# Shaping an antibody against the sulfur carrier ThiS

The most distinctive residue of this site is the last in the chain, a glycine that closes a C-terminal glycine pair. The target was ThiS from Actinomycetota, a protein that carries sulfur on this terminus during thiamine biosynthesis. Nothing was assayed: all structures and effects on binding are model predictions.

Target sequence: MQVTVNGEPLEVGDPTTVTDLLEHLELSGRWVLVERNGEPVLRADLATTNLADGDRLELVRAVAGG

Starting antibody Fv: VH: QVQLQESGPGLVKPSETLSLTCTVSGGSISSGRIVLGWIRQPPGKGLEWIGSIILSGMKLYNPSLKSRVTISVDTSKNQFSLKMNSMTAADTAVYYCARGPRRPAWDDDGDVDLEDYYWGQGTLVTVSS VL: QSALTQPPSVSGAPGQRVAISCTGSSANIGDAIHVHWYQQLPRTAPKLLIYGNSKRLSGVPDRFSGSQSGTSASLVITGLQPEDEADYFCQSLDIDKLMWVFGTGTKVTVL

Predicted structure:
């Protein structure tokens, strides 16, 4: 299936969780703010949120000031 | 250089709605490379994050305030706003708006541009009958 | 409500060293979660000093330094000067609640 990550298409397997995506992109060693289809994904939900074909994800580093 | 200025009423009656506006000059707020936020500080106390607008218009709110807070953007006026319902005396505080950089996940933390992070001067909002 | 714990006050004579601790949990301070530090002079807005645990903003004197270890962070001021008298706050992201949290604040007094 295909998702969009920070505006770029990415092919991923089915099933793939948000946690799996972060590991694939080598981001699991740093906290990353995840937006999926306009909504934040909480840490408790990362491992149980399955990606769907056409999902739009934004992966953002948390920065000072909020 | 970017400057931020809060505007709105200094006095709000209990149970009414606070509306504040932050006007940004010297830089656009329509870029996908910034975060816009609201922070408050009760007199003599610490800082409390209220909420932020991040990339694509995603909004994050302090969970303790989420049910009564809305943050919005008016790109045509280069402004963003805070609306907080059901004000009480505990909401008396200095309210700050802020604008900071948004970083893609792969960026190194060490390359923050010092000129990209700004706070307004703050505006005192008193909740009193 | 959620807050990082800081000592309420620290003090030192001019030229001395003071350290301000910032204590959290694995949800808000750790290897993957960075701490930022603000200085707030009386009757002014907070000003960012240190970001990303240890990076100084331009114009911030090198007598200010930050570090992080485990679930704690530290701001150290060496060569303490009278103008350093201010309130200091740490800040990080709570990744369980997805919210920015500030420390309880530390008043630095120069004796």
């Amino acid at each position: 299936m295909q998702v969009t990550v920070n505006g770029e298409p990415l092919e991923v397997g089915d099933p793939t969780t948000v946690t799996d995506l972060l590991e694939h992109l080598e981001l699991s060693g740093r906290w990353v703010l995840v937006e999926r289809n306009g909504e934040p994904v909480l840490r408790a939900d990362l491992a149980t949120t399955n990606l769907a074909d056409g999902d739009r994800l934004e992966l953002v580093r948390a920065v000072a000031g909020g | 250089q970017v400057q931020l200025q809060e505007s709105g009423p200094g006095l709000v009656k209990p149970s009414e709605t606070l509306s504040l506006t932050c006007t940004v000059s010297g830089g656009s707020i329509s870029s996908g490379r910034i975060v816009l936020g609201w922070i408050r500080q009760p007199p003599g106390k610490g800082l409390e994050w209220i909420g932020s607008i991040i990339l694509s218009g995603m909004k994050l709110y302090n969970p303790s305030l989420k049910s009564r807070v809305t943050i919005s953007v008016d790109t045509s006026k280069n402004q963003f706003s805070l609306k907080m319902n059901s004000m009480t005396a505990a909401d008396t505080a200095v309210y700050y708006c802020a604008r900071g950089p948004r970083r893609p996940a792969w960026d190194d933390d060490g390359d923050v541009d010092l000129e990209d992070y700004y706070w307004g001067q703050g505006t005192l909002v008193t909740v009193s009958s | 409500q959620s807050a990082l714990t800081q000592p309420p006050s620290v003090s030192g004579a001019p030229g001395q060293r003071v350290a301000i601790s910032c204590t959290g949990s694995s949800a808000n301070i750790g290897d993957a979660i960075h701490v930022h530090w603000y200085q707030q002079l009386p009757r002014t807005a907070p000003k960012l000093l240190i970001y990303g645990n240890s990076k100084r903003l331009s114009g911030v004197p090198d007598r200010f330094s930050g570090s992080q270890s485990g679930t704690s962070a530290s701001l150290v001021i060496t060569g303490l000067q009278p103008e350093d008298e201010a309130d200091y706050f740490c800040q990080s992201l709570d990744i369980d609640k997805l919210m920015w949290v500030f420390g309880t604040g530390t008043k630095v007094t120069v004796l």

Numbering is sequential along each chain. Each step was built on, and compared with, the best design so far, called the template.

At the start, heavy-chain CDR-H3 ran along the target strand from E58 to V63. The target's tail, A64 to G66, lay between the antibody chains, while light-chain CDR-L3 also reached target W31 and R43.

## Step 1: heavy-chain D109->L / light-chain L93->F / W100->F

The predicted outcome was essentially no change in affinity, and the template stayed. In CDR-H3, heavy-chain L109 traded a salt bridge with target R61 for packing against it. In CDR-L3, light-chain F93 left target W31 and A62, and light-chain F100 kept target A62 and G66 but lost V63. A new contact between heavy-chain P101 and target V63 may have compensated.

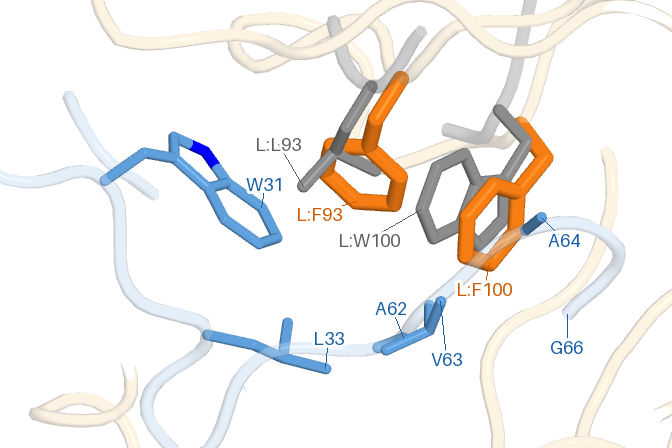
Light-chain W100->F / L93->F near target W31, A62, V63 and G66, with old side chains gray, new ones orange and target residues blue. Each close-up shows one of several predicted models, with close polar atoms joined by dashes; some don't hold up in repeat predictions, and the text doesn't count them.

## Step 2: heavy-chain P104->S / A105->R / light-chain W100->F

The predicted affinity of this variant roughly equalled that of the template, which was kept. Heavy-chain A105 had nestled among target L27, V32 and L59, with backbone hydrogen bonds to L59 and R61. The long, charged arginine merely grazed target N6 and E8. Heavy-chain S104 made little contact, and light-chain F100 held only target G66. Heavy-chain R33 took over the salt bridge to target E58 from heavy-chain R102, so rearrangement perhaps offset the losses.

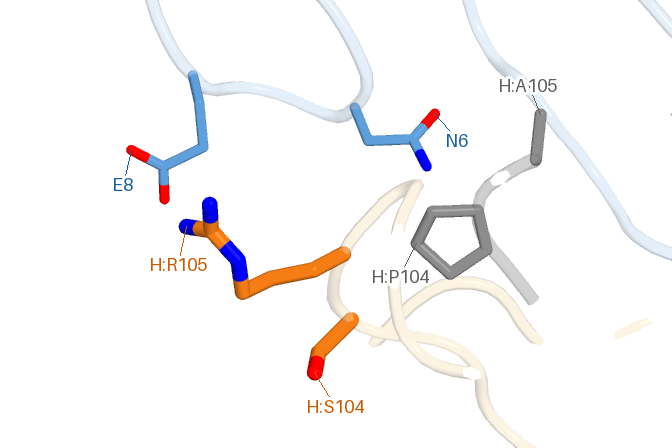
Heavy-chain A105->R / P104->S near target N6 and E8, with the old binder laid onto the new pose.

## Step 3: heavy-chain V35->T / M58->Q / light-chain W100->Y

With these substitutions, the template was predicted to remain the better binder. The variant could not be placed reliably, so its contacts are unknown. Heavy-chain V35 had brushed target G66, and heavy-chain M58 in CDR-H2 had covered target L33, E35 and P40. More polar side chains there and at light-chain 100 may have suited these largely nonpolar contacts poorly.

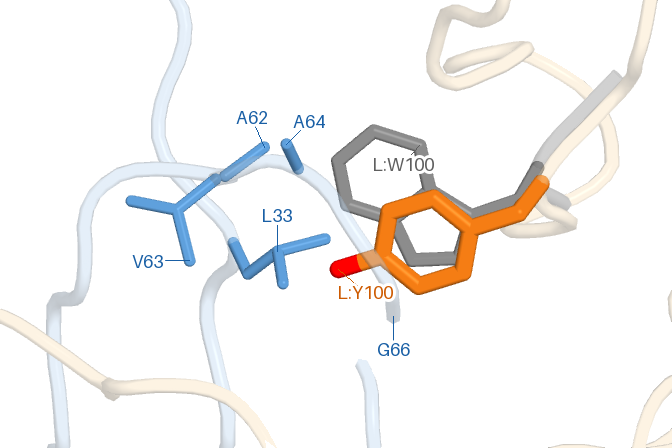
Light-chain W100->Y with target L33, A62, V63, A64 and G66.

## Step 4: heavy-chain L55->S / A105->T / D107->E

Here the predicted outcome was a loss of affinity, with no dependable pose. Heavy-chain L55 had made no lasting contact, whereas heavy-chain A105 and D107 had both hydrogen-bonded to target R61 through their backbones. A branched, polar threonine might have crowded the alanine's hydrophobic niche, though no single substitution can be blamed.

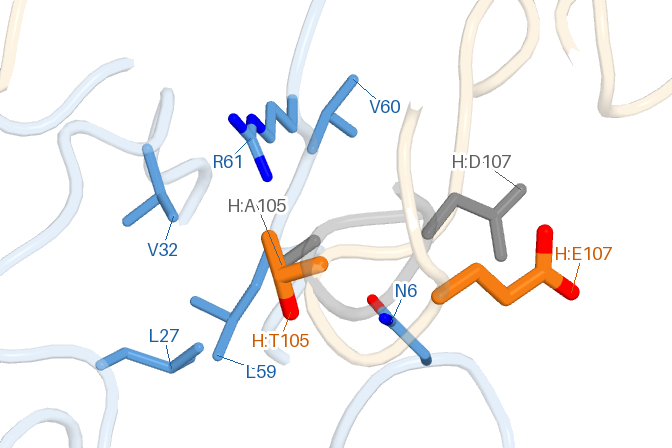
Heavy-chain A105->T / D107->E with target L27, V32, L59 and R61.

## Step 5: heavy-chain R103->S / A105->R / light-chain W100->H

The affinity computed for this trio trailed that of the template, and its pose was unresolved. Heavy-chain R103 had paired with the backbone of target R61 and rested against V63. Serine and histidine offered less nonpolar surface around target V63 than the residues they replaced. Heavy-chain R105 had been tolerated in step 2, so it was not a sufficient explanation.

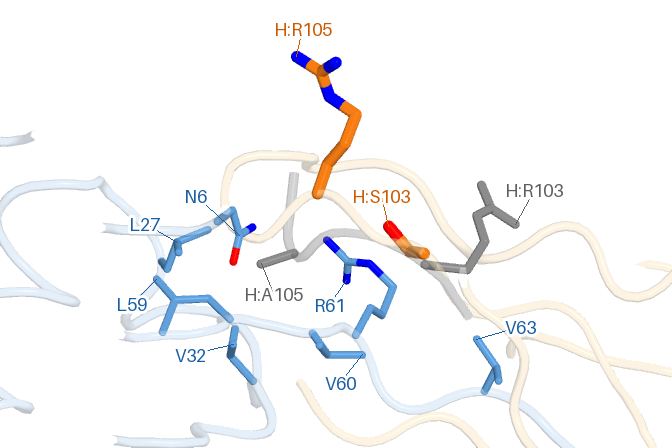
Heavy-chain A105->R / R103->S near target L59, R61 and V63, with the variant laid onto the earlier design's pose.

## Step 6: heavy-chain S56->W / light-chain L93->Y / D96->E

Against this variant, the template was expected to be the better binder. No trustworthy pose emerged. Heavy-chain S56 had skimmed target E35, light-chain L93 had lain against target W31 and A62, and light-chain D96 had formed a salt bridge with target R43. Every replacement was larger, so crowding was plausible even with the charge preserved.

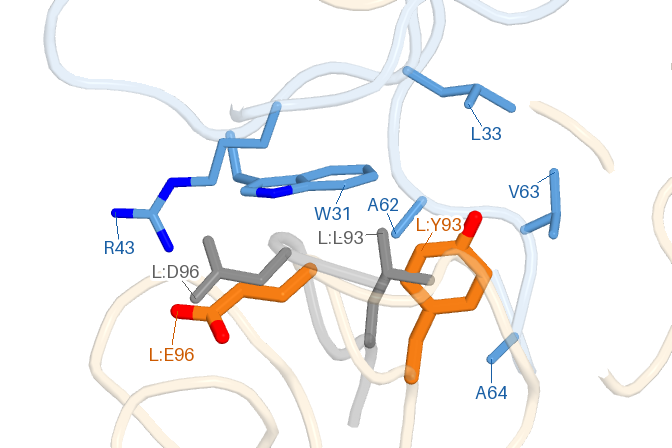
Light-chain L93->Y / D96->E with target W31, R43 and A62.

## Step 7: heavy-chain L55->E / S56->G / Y117->I

The prediction was no appreciable change in affinity, and the template stood. Heavy-chain 55 stayed clear of the target, and heavy-chain 56 remained on the fringe of target E35. Heavy-chain I117 gave up the tyrosine's contacts with target A64 and G65, while heavy-chain P101 gained target V63. The aromatic ring seemed dispensable in this combination.

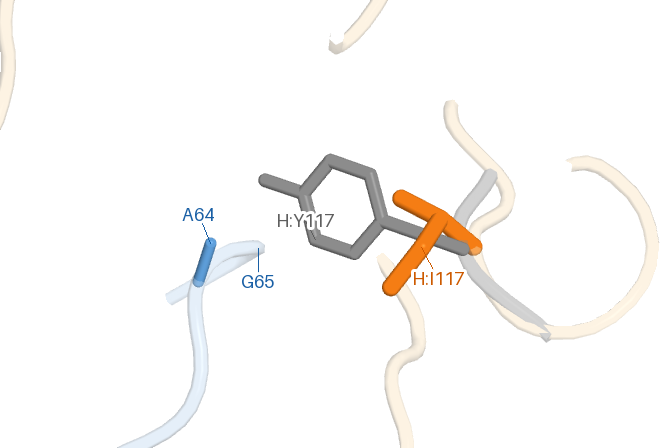
Heavy-chain Y117->I with target A64 and G65.

## Step 8: heavy-chain R103->V / P104->S / light-chain H34->D

The predicted affinity conferred by these substitutions exceeded that of the template, and all were carried forward. Heavy-chain V103 lost the backbone hydrogen bond to target R61 but lay against both R61 and V63. Heavy-chain S104 touched the strand lightly, as proline had. Light-chain D34 in CDR-L1 lost a faint contact with target R30. Less positive charge near the target's arginines may have helped, although the individual contributions were not separated.

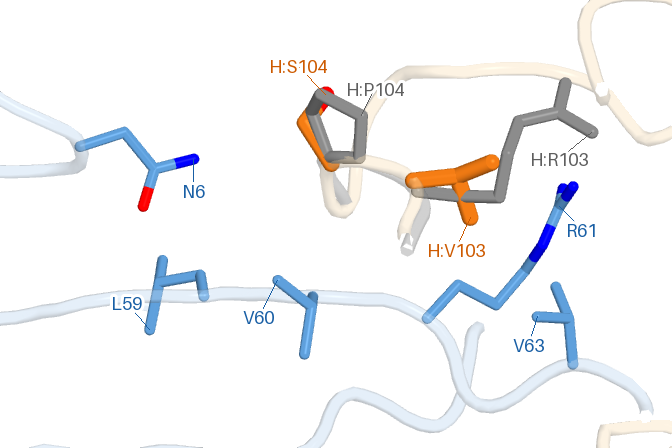
Heavy-chain R103->V / P104->S with target L59, V60, R61 and V63.

## Step 9: heavy-chain I54->F / V103->Y

With this pair, the template was predicted to be outperformed, and the variant replaced it. In CDR-H2, heavy-chain I54 had scarcely reached target L33, whereas phenylalanine settled against L33 and V60, plausibly covering more hydrophobic surface. Heavy-chain Y103 kept target R61 and V63 and restored the backbone hydrogen bond. Heavy-chain V112 and L114 also gained target R61 and V63, respectively.

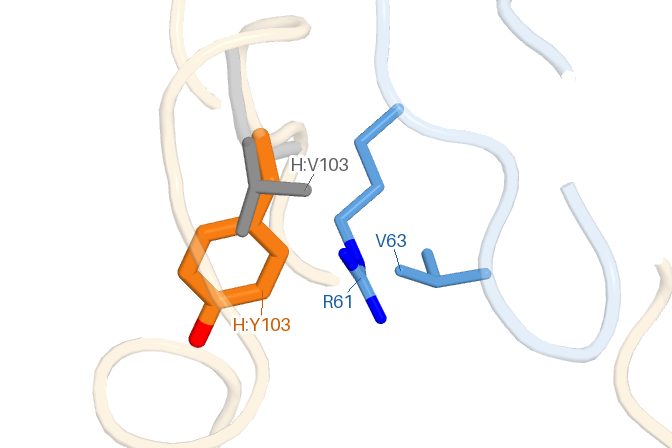
Heavy-chain V103->Y with target R61 and V63.

## Step 10: heavy-chain S104->Q / light-chain W100->M

The predicted outcome was a loss of affinity. Heavy-chain Q104 made the same glancing contacts as serine. Light-chain W100 had by now lined the target's tail from A62 to G66, but methionine only brushed V63 and G65. A flexible side chain probably could not replace the broad indole. Heavy-chain W106 also lost target L25 and L59.

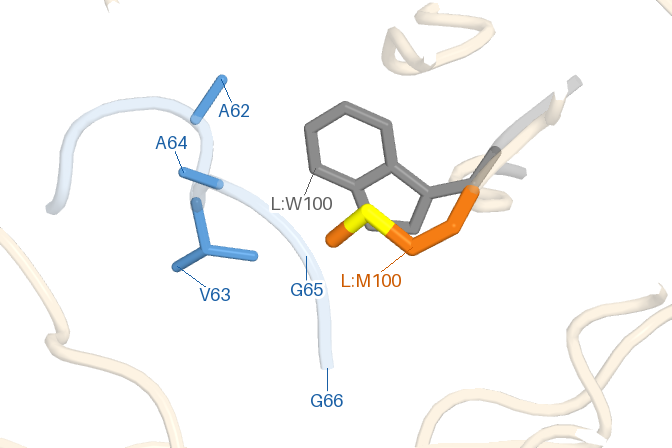
Light-chain W100->M with target residues A62 to G66.

## Step 11: heavy-chain M58->I / light-chain I95->M / W100->F

The modelled affinity of this variant fell far below that of the template. Heavy-chain I58 added target G38 and E39 to E35 and P40, and light-chain M95 kept target W31 and R43. Light-chain F100 retained only target A62 and A64, while heavy-chain V112, L114 and Y117 lost contacts from target R61 to A64. A looser grip on the tail may have mattered, but F100 had been tolerated in steps 1 and 2, so its setting or companions probably contributed.

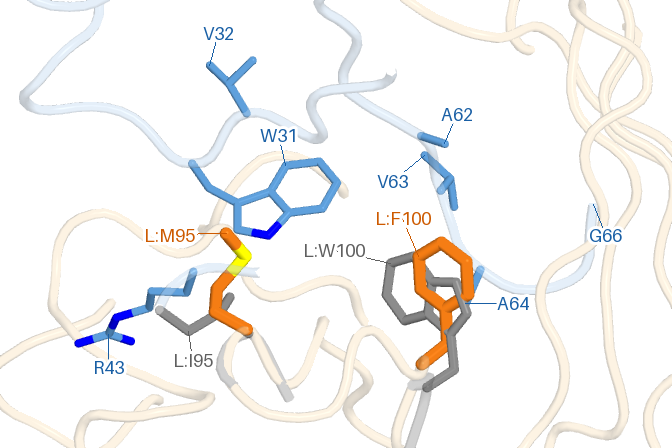
Light-chain W100->F / I95->M with target W31, R43, A62 and A64.

## Step 12: heavy-chain Y103->V / light-chain I95->L

With these substitutions, the template was predicted to stay the better binder. Heavy-chain V103 kept the tyrosine's contacts, including the backbone hydrogen bond to target R61, and light-chain L95 still met target W31 and R43. Heavy-chain V112 lost target R61, while light-chain I33 gained target W31. These small differences did not explain the result.

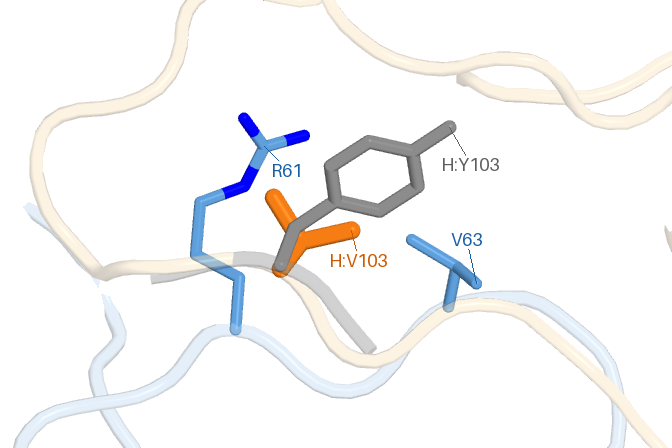
Heavy-chain Y103->V with target R61 and V63.

## Step 13: heavy-chain K59->I / S104->E / light-chain D96->Q

The predicted outcome was a large loss of affinity. Neutral glutamine at light-chain 96 abandoned the salt bridge with target R43, a likely contributor. Heavy-chain I59 lost a marginal contact with target P40, and heavy-chain E104 remained only loosely associated with the strand. As in step 10, a longer residue at heavy-chain 104 coincided with heavy-chain W106 leaving target L25 and L59.

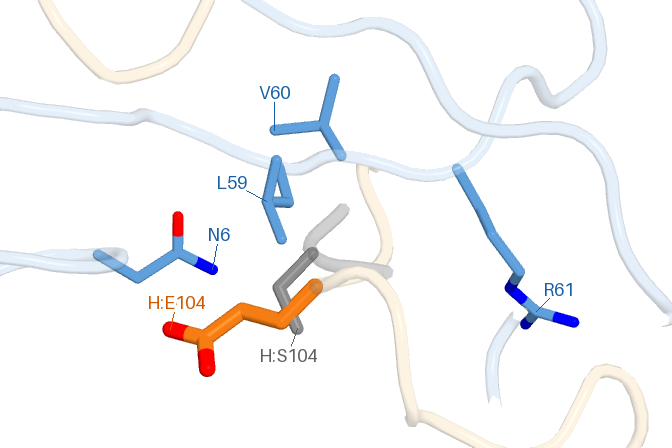
Heavy-chain S104->E with target N6, L59, V60 and R61.

## Step 14: heavy-chain A105->V / light-chain Q91->Y

The affinity expected from this pair trailed that of the template. Heavy-chain V105 kept the hydrophobic niche and added target V60, but lost the alanine's backbone hydrogen bonds to target R30 and L59. The branched side chain may have held the loop away. In CDR-L3, light-chain Y91 turned a slight contact into a hydrogen bond with the backbone of target G65, while light-chain W100 lost target A62.

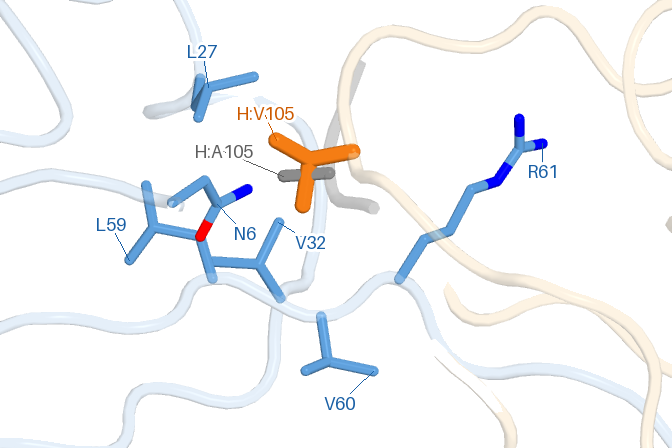
Heavy-chain A105->V with target L27, V32, L59 and V60.

## Step 15: heavy-chain Y103->L / D107->E / D109->L

This variant was predicted roughly to match the template, which was retained. Heavy-chain L103 kept only its backbone bond to target R61. Heavy-chain E107 lost its hydrogen bond to that arginine, and heavy-chain L109 lost the salt bridge and merely grazed target A62. The contacts did not reveal why so many losses were tolerated.

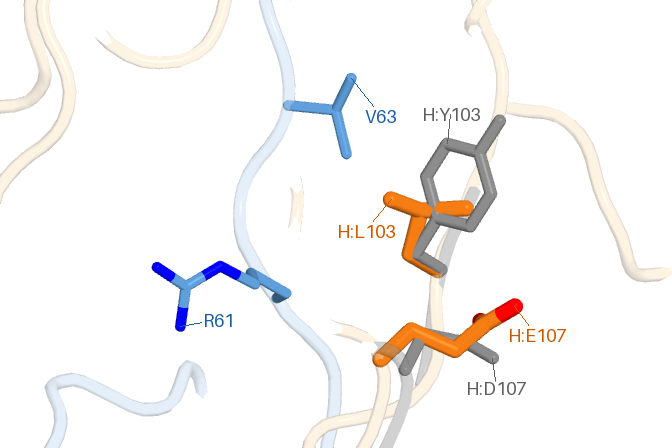
Heavy-chain Y103->L / D107->E with target R61 and V63.

## Step 16: heavy-chain Y103->I / light-chain L93->D / I95->P

The predicted outcome was lower affinity. Heavy-chain I103 preserved the backbone bond but no longer covered target R61 and V63, and heavy-chain D109 lost its salt bridge to R61. Light-chain D93 and P95 kept their contacts, though a carboxylate against target W31 was probably a poor substitute for leucine. Light-chain D31 gained a salt bridge with target R43.

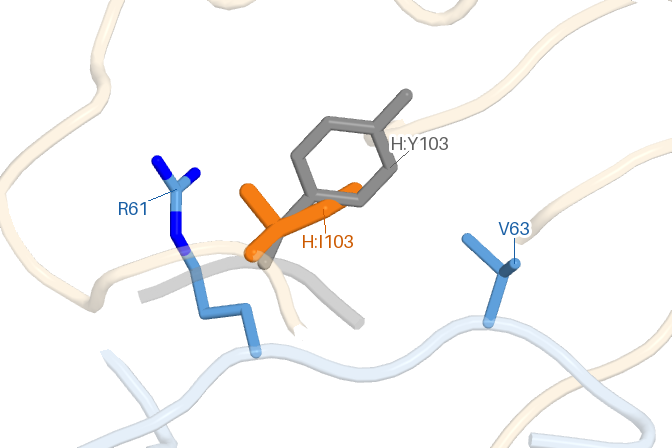
Heavy-chain Y103->I with target R61 and V63.

## Step 17: heavy-chain Y103->V / D109->L / light-chain I95->L

The predicted affinity conferred by this trio exceeded that of the template, and it became the new template. The pose shifted. Heavy-chain L109 exchanged the salt bridge for packing against target W31, R61, A62 and V63. Heavy-chain V103 kept target R61, and light-chain L95 kept target W31 and R43. Heavy-chain W49 and A98 gained target A64 and G65, respectively.

This variant differed from that of step 12 only by heavy-chain D109->L, so the leucine made the difference here, presumably by filling a hydrophobic patch. Steps 1 and 15 had carried it without a predicted gain, so its value depended on the surrounding residues.

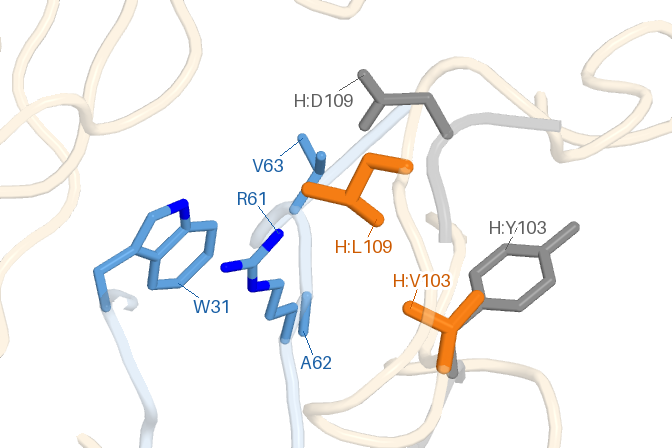
Heavy-chain D109->L / Y103->V near target W31, R61, A62 and V63, with the old binder laid onto the new pose.

## Step 18: heavy-chain F54->W / light-chain I33->Y / D96->T

With these substitutions, the template was predicted to be by far the better binder. Heavy-chain W54 added target L33 and V60 to A62, and light-chain Y33 in CDR-L1 stayed against target W31. However, light-chain T96 could not keep the salt bridge with target R43, and heavy-chain W49, A98 and R99 lost their hold on the target's tail. The extra aromatic contact apparently did not make up for these losses.

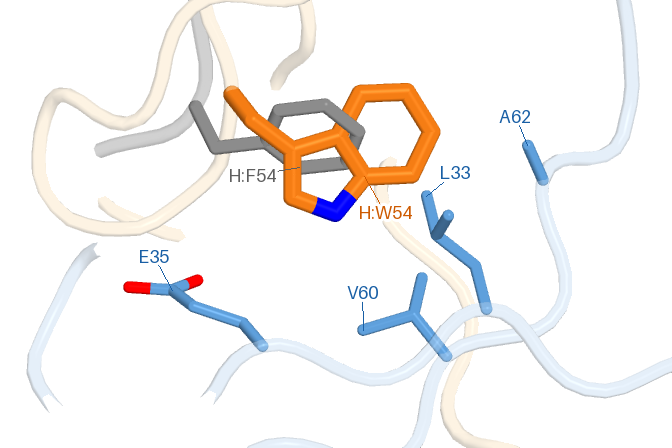
Heavy-chain F54->W with target L33, E35, V60 and A62.

## The final design

The best design came from step 17, carrying heavy-chain I54->F / R103->V / P104->S / D109->L and light-chain H34->D / I95->L. It was predicted to bind far better than the starting antibody, with moderate confidence in the modelled interface.

Final sequence: VH: QVQLQESGPGLVKPSETLSLTCTVSGGSISSGRIVLGWIRQPPGKGLEWIGSIFLSGMKLYNPSLKSRVTISVDTSKNQFSLKMNSMTAADTAVYYCARGPRVSAWDDLGDVDLEDYYWGQGTLVTVSS VL: QSALTQPPSVSGAPGQRVAISCTGSSANIGDAIDVHWYQQLPRTAPKLLIYGNSKRLSGVPDRFSGSQSGTSASLVITGLQPEDEADYFCQSLDLDKLMWVFGTGTKVTVL

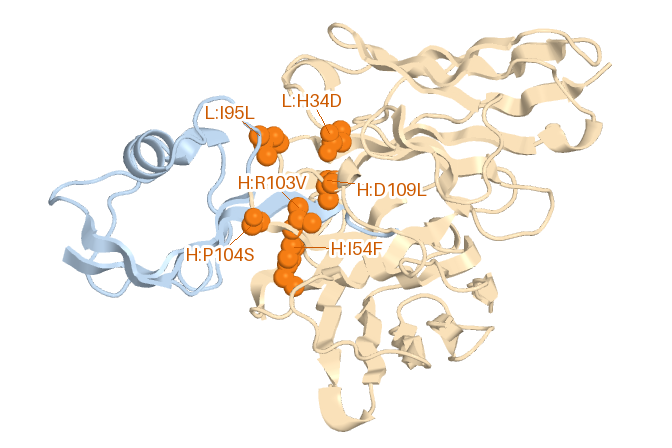
The whole final complex, with the target pale blue, the binder pale orange and side chains that differ from the start as orange spheres.

## What this target wants from a binder

Because substitutions came in groups, most preferences are inferences. The predictions favored a CDR-H3 that pairs with the backbone of target L59, R61 and V63, with heavy-chain R102 meeting target E58. Small residues suited heavy-chain 104 and 105: serine beside the strand, and alanine in the niche formed by target L27, V32 and L59.

They also favored hydrophobic cover over target W31, L33 and A62 to A64, supplied by heavy-chain F54 and L109 and light-chain L93 and W100. Heavy-chain L109 paid off alongside heavy-chain V103 and light-chain L95. Target G65 and G66 were held by hydrogen bonds to their backbone, from light-chain Y38 and heavy-chain R99 and W119. Acidic residues met the target's arginines, with heavy-chain D108 at R30 and R61, and light-chain D31 and D96 at R43.

The predictions argued most consistently against removing the charge at light-chain 96, as both such variants fared far worse. They also gave no reason to shrink light-chain W100, enlarge heavy-chain 104 or 105, or add bulk at the expense of backbone hydrogen bonds.